# Side chains at a kinesin light chain interface

A protein surface that mixes oily and charged side chains poses an awkward chemical problem. Covering the oily groups releases water and is usually favorable, while stripping water from a charge costs energy unless a suitable partner takes its place. The site considered here, on kinesin light chain from Rotaria magnacalcarata, presented both kinds of group along its helices and adjoining loops.

Target sequence: MAMFYNNIGIIYDEEKKYFEALDFYEKSLDIQEKHLPADHPDLGTSYNNIGIVHDCLGHSDLALDHYNRSLKIKLKSLPAQHPDIADTYVNIGLVYEDKDELEVALILPQNA

The starting design was a helical minibinder of 87 residues: SEQILREMRERALIVYPRLARPRPEPGHPPGDLPPLRRVFRAILRMMAQAANNRWREANGGQTSEEEDREFVRRLQELIAEILRELF

Modelled complex:
């Protein structure tokens, strides 16, 4: 059922029907959260897809929230070189560039 | 450790061509082409934060302030090295 809803969400996303895409992605995510471990890579994919649609809608803060959730899961569940991790970093970087917040996006621990 | 730094470098090298590649379709709002060096540096800093968190978790949060500063210095050096190699 979750995969079916996700695939419908992808179709609506490709048609640029973003509110419909969100509806089906959220239905898929709800099912996945009930049946999958919290660090399952499919959850990472779902959060990223929702982030992309929010980004397309101009919901930058919601996009970042979902991208960050996706990234945390992917860093724990996928190999270091996995292209999905790279794609998520690119997506986050581009949202911050559009917000002109690159210098405040990350602060490393105090530089001694 | 050295493994964490190596994995960050490997990931950065996968990210760079994906960012530098022209984007034919929007998944991100279209606009002027982003300043590649600035955006990539920001991404490297995000990666460095994740690497630092992983370092602290691997050590059970029991590193000294001196050890923490040294690892941050190593991360900053890695960022500078990667930018020098690619730009």

Each candidate carried a single replacement in the binder and was compared with the incumbent, the best design up to that point. All structures and binding outcomes described here came from computation, and none was measured.

## P26R

P26R was worth a look, because it improved predicted binding to the target. The proline, in the binder's first helix, had made no lasting contact. Arginine lay against target L94 and formed a salt bridge with target D98, suggesting a benefit from its reach and charge, although binder R38 lost its bridge to target D100. This candidate became the incumbent.

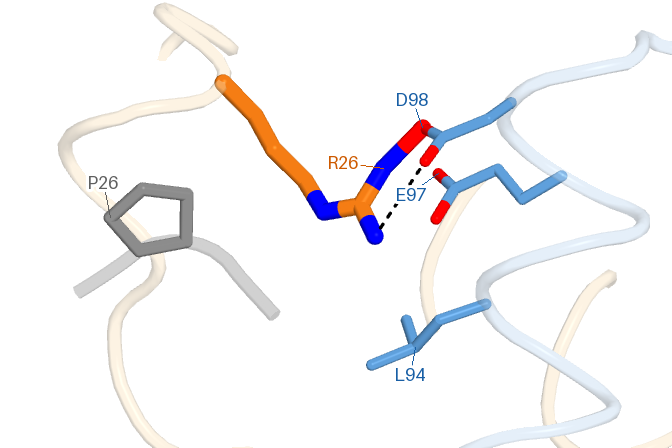
P26R near target L94, E97 and D98, with the old binder overlaid on the new pose, the old side chain gray, the new one orange and target residues blue. The close-ups each come from a single predicted structure, whose polar contacts are dashed; a bond that most other predictions lack is treated as absent in the text.

## Q49R

Incorporating Q49R sharply reduced predicted affinity. Glutamine in the binder's second helix had rested on target L108, whereas arginine only grazed I107 and L108. Binder R45 also lost its salt bridge to target E103, perhaps disturbed by another positive charge one turn away. Q49 stayed.

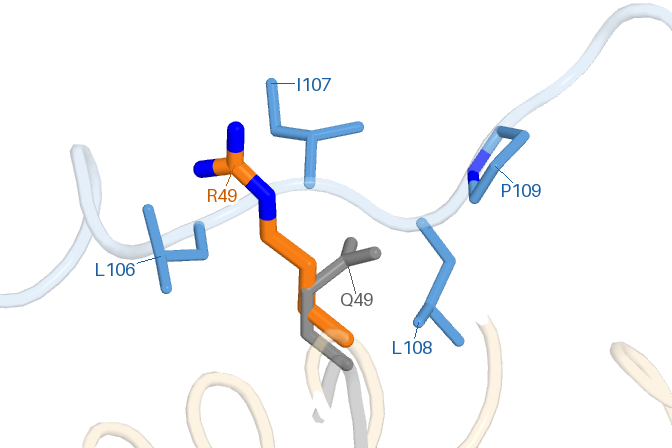
Q49R beside target L106, I107, L108 and P109.

## N52F

Modelled binding by the N52F variant resembled that of the incumbent, which kept its place. Asparagine, farther along the second helix, had only brushed target P109, and phenylalanine found no consistent partner. An aromatic ring presumably offered little without a surface to cover.

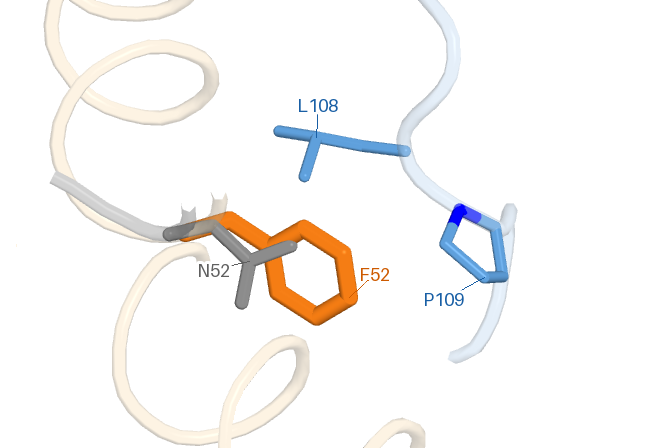
N52F with target L108 and P109.

## R26M

Given R26M, the binder was predicted to bind far worse. The first-helix arginine had touched target L94 and paired with D98, but the methionine variant could not be placed reliably on the target. Methionine cannot form a salt bridge, yet without a trustworthy structure the drop could not be pinned on that. R26 was retained.

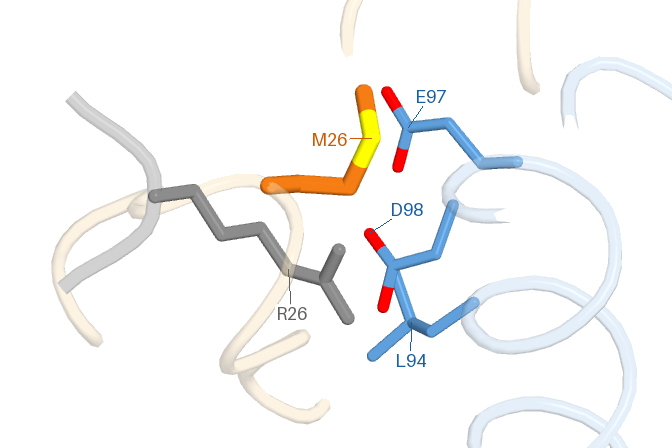
R26M overlaid on the earlier pose, near target L94, E97 and D98.

## R45Y

Introducing R45Y into the binder greatly lowered its computed affinity. From the second helix, arginine had bridged to target E103 and leaned on L106, while the tyrosine variant gave no dependable pose. A rigid ring may have been hard to accommodate where a flexible chain had fitted. The incumbent stood.

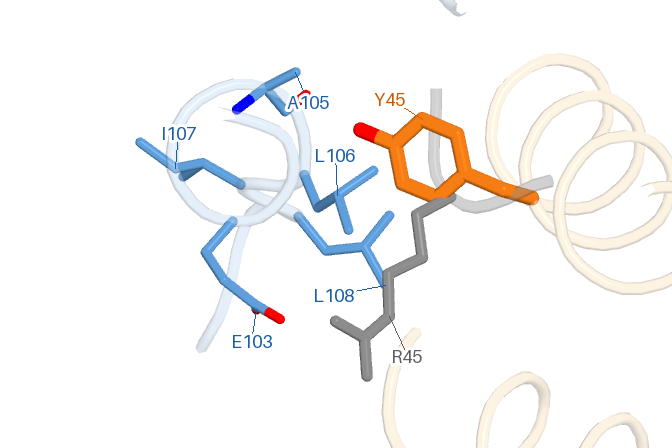
R45Y overlaid on the earlier pose, with target E103 and A105 through L108.

## R11L

The R11L candidate was predicted to bind more tightly than the incumbent. Arginine in the first helix had hydrogen-bonded to the backbone of target A80 and touched I85 and Y89. Leucine gave up that bond, kept I85 and Y89, and added target Q81 and A86.

A compact hydrophobic side chain probably suited this largely nonpolar patch because it could fill it without burying a charge. Although binder E10, R18 and L19 each lost some packing, L11 was carried forward alongside R26.

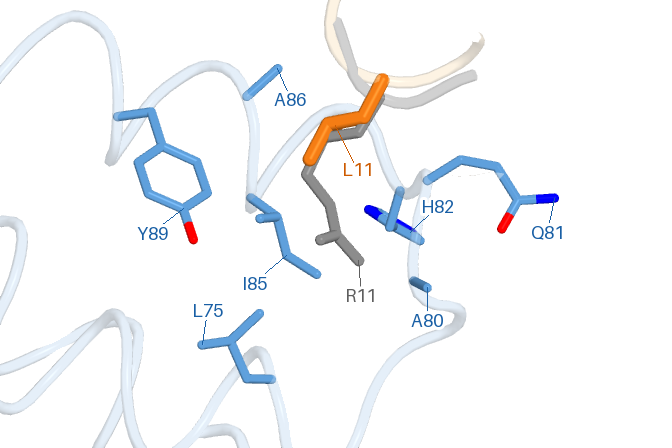
R11L among target L75, A80, Q81, H82, I85, A86 and Y89.

## E7Y

E7Y merited a look, because it severely impaired modelled binding. Glutamate near the start of the first helix had sat against target A80. Tyrosine held no stable contact, and the binder shifted on the target, possibly because this edge of the interface suited a charged group better than a bulky ring. E7 stayed.

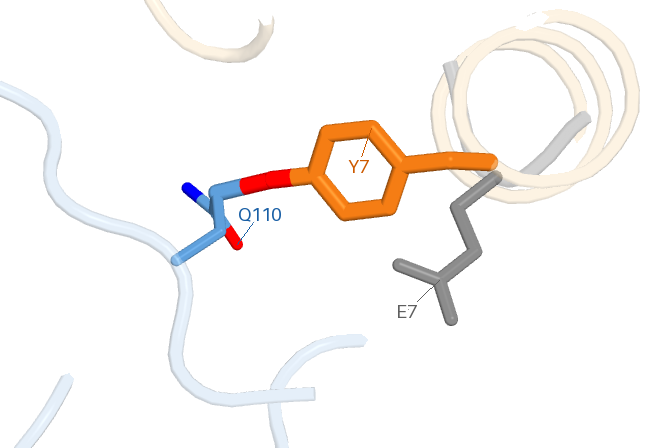
E7Y with target Q110, the old binder overlaid on the new pose.

## E10I

Incorporating E10I left predicted affinity about the same. The first-helix glutamate had hydrogen-bonded to target Q81, and isoleucine packed against that residue instead. Elsewhere, binder R26 gained a hydrogen bond to the backbone of target L94. The exchange appeared roughly even and was not adopted.

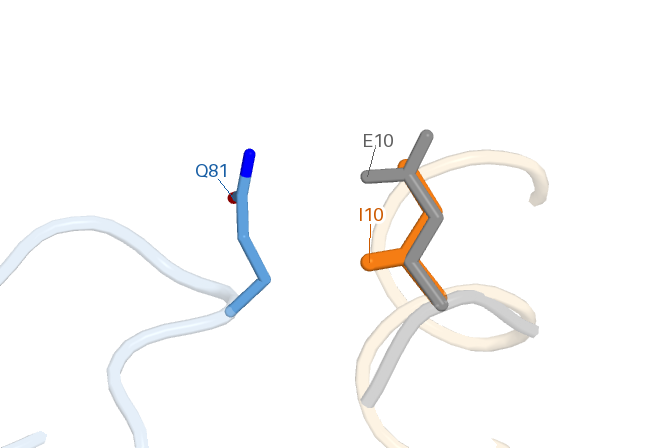
E10I beside target Q81.

## V15E

Predicted binding by the V15E variant trailed far behind that of the incumbent. Valine in the first helix had nestled against target A86, and with glutamate no reliable pose emerged. Pressing a carboxylate onto a nonpolar spot, close to the target's acidic D87, was a plausible cause. V15 was kept.

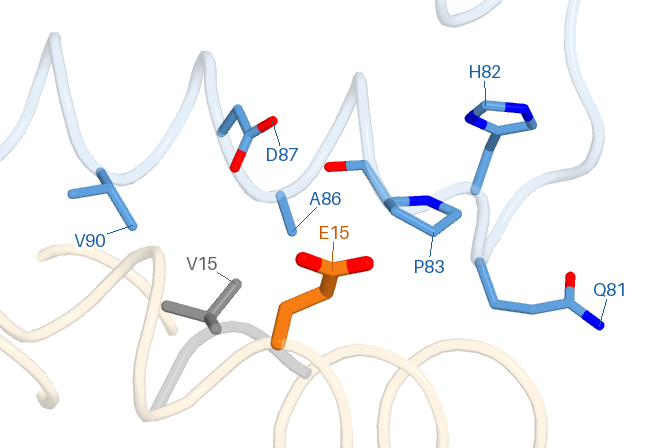
V15E overlaid on the earlier pose, near target residues including P83, A86, D87 and V90.

## R26E

With R26E, the binder was expected to bind much as before. Arginine's salt bridge to target D98 disappeared, and glutamate made no persistent contact. In this background, which now included L11, the bridge seemed dispensable. The contacts did not explain why a charge reversal was tolerated when methionine had fared so badly. The incumbent retained R26.

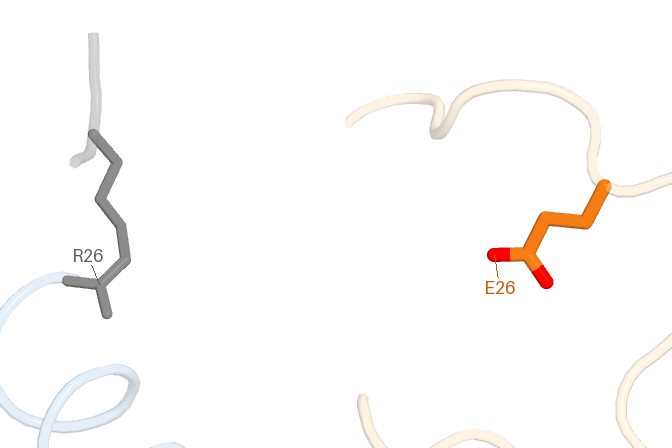
R26E with the old binder overlaid on the new pose and no target residue close enough to draw.

## P22R

Introducing P22R into the binder raised its predicted affinity. Proline in the first helix had lacked a regular partner, whereas arginine stretched across target V90 and L94 and hydrogen-bonded to N91. Binder L19 also regained contact with target V90, and binder R23 met target E97.

Arginine's hydrocarbon stem and polar tip apparently matched this mixed surface, and removing a proline may also have eased the helix. The candidate became the incumbent, carrying L11, R22 and R26.

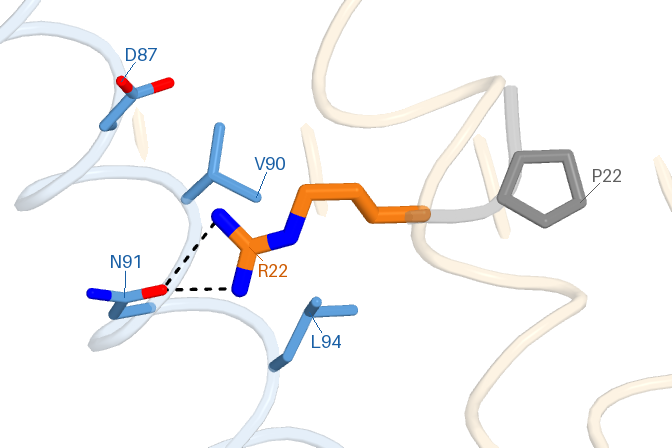
P22R with target D87, V90, N91 and L94.

## V72F

The V72F candidate came out on par with the incumbent in predicted binding. Valine in the third helix had touched target L108, and phenylalanine did the same, so the larger side chain reached no new partner. Binder E10 lost its hydrogen bond to target Q81. V72 remained.

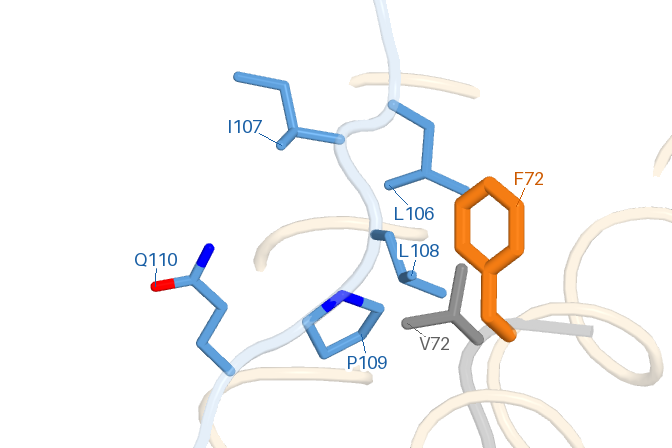
V72F beside the target stretch from L106 to Q110.

## I43Y

I43Y deserved a look, because it badly impaired predicted binding. Isoleucine in the second helix had fitted against target Y89 and G93, where glycine's lack of a side chain allowed a close approach. Tyrosine met target A86 and Y89 instead, with the binder in a different pose. The ring was probably too large for the original fit, and I43 stayed.

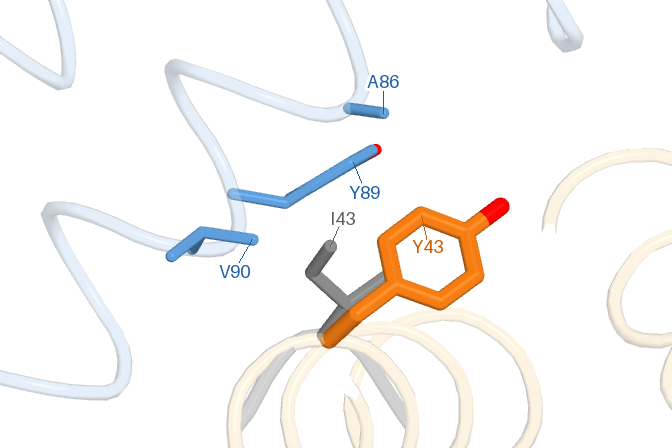
I43Y near target A86, Y89 and V90, with the old binder overlaid on the new pose.

## E10Q

Incorporating E10Q did not appreciably alter computed affinity. Glutamate's hydrogen bond to target Q81 gave way to a glancing touch from glutamine. Together with the isoleucine result, this suggested that neither the charge nor the bond mattered much at this position. The incumbent was unchanged.

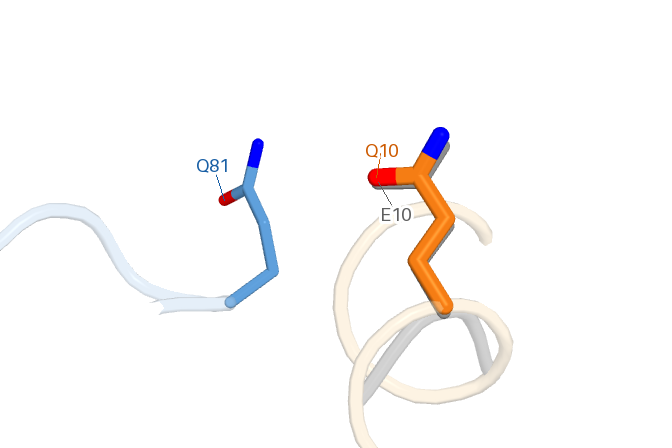
E10Q next to target Q81.

## A42L

Modelled binding by the A42L variant was similar to that of the incumbent. Alanine in the second helix had contacted target L102, and leucine extended this to Y96 and A105. There was evidently room for a larger hydrophobic group, but the contacts did not reveal why it brought no advantage. A42 was kept.

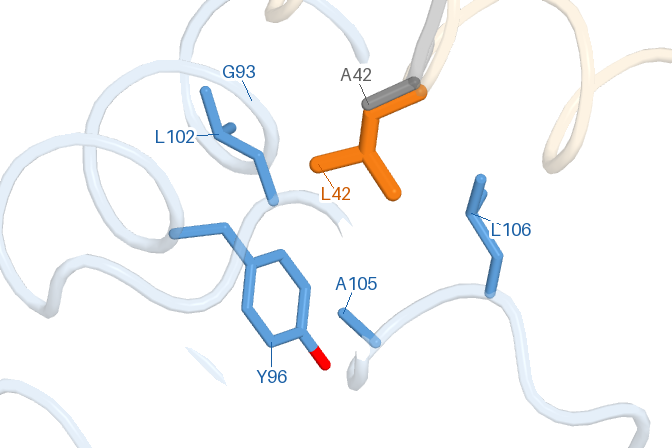
A42L among target G93, Y96, L102, A105 and L106.

## R21E

Given R21E, the binder was predicted to bind about as well as before. Neither arginine nor glutamate engaged the target steadily from this first-helix position. The side chain probably faced water, where either charge could be accommodated. The replacement was not carried forward.

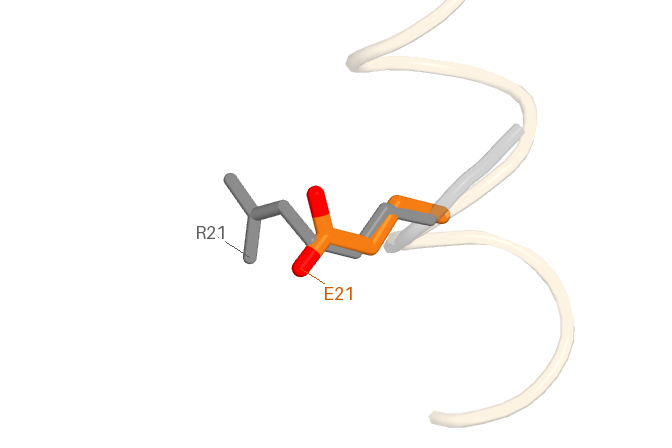
R21E, with no target residue near enough to be shown.

## E7L

Introducing E7L into the binder lowered its predicted affinity steeply. Glutamate had rested on target A80, while the leucine variant could not be positioned with confidence. With tyrosine also faring poorly, the position seemed to disfavor large hydrophobic groups, though the modest A80 contact hardly explained the size of the effect. E7 again stayed.

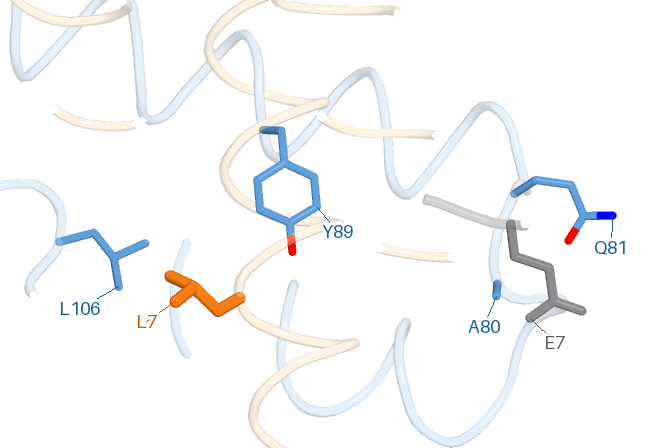
E7L overlaid on the earlier pose, with target A80, Q81, Y89 and L106.

## R45G

The R45G candidate was predicted to be roughly level with the incumbent, and was not adopted. By this stage arginine lay against target L106 without its earlier bridge to E103. Glycine only skimmed target I107, and binder H28 lost a hydrogen bond to target D98. Since removing the side chain was tolerated, tyrosine's earlier penalty more likely came from adding the ring than from losing arginine.

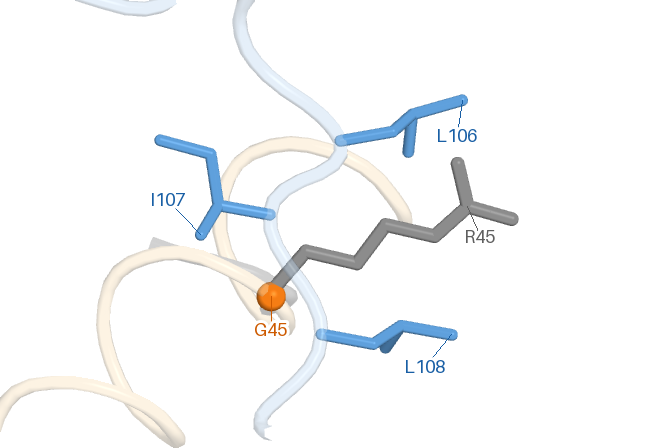
R45G beside target L106, I107 and L108.

## R11L, P22R and P26R together

The best design in the series combined R11L, P22R and P26R. It ranked far above the starting design in predicted binding, and its interface was modelled with confidence.

Final sequence: SEQILREMRELALIVYPRLARRRPERGHPPGDLPPLRRVFRAILRMMAQAANNRWREANGGQTSEEEDREFVRRLQELIAEILRELF

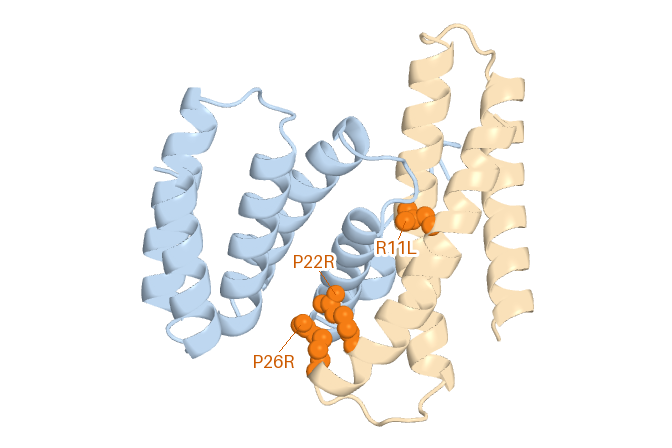
The whole final complex, with the target pale blue, the binder pale orange and side chains that differ from the start as orange spheres.

## What this target wanted from a binder

The predictions favored a closely fitted hydrophobic center. Binder L11, I14 and V15 gathered around target A86, while binder I43, M46 and M47 met target Y89. Leucine was preferred to arginine at binder position 11, valine to glutamate at 15, and isoleucine to tyrosine at 43, which argued for nonpolar side chains of moderate size.

Beside that center, the predictions favored arginine over proline at binder positions 22 and 26. R22 covered target V90 and L94 while bonding to N91, and R26 paired with target D55 and D98 in the final model. Binder R18 and R23 added salt bridges to target D87 and E97. Positive charge at position 26 did not appear essential, however, since glutamate did about as well.

The predictions also favored keeping binder E7 and Q49. The replacements to avoid were tyrosine or leucine at 7, glutamate at 15, methionine at 26, tyrosine at 43 or 45, and arginine at 49. Binder positions 10 and 21 tolerated the changes tried, position 45 tolerated glycine, and extra hydrophobic bulk at 42, 52 or 72 brought no predicted gain.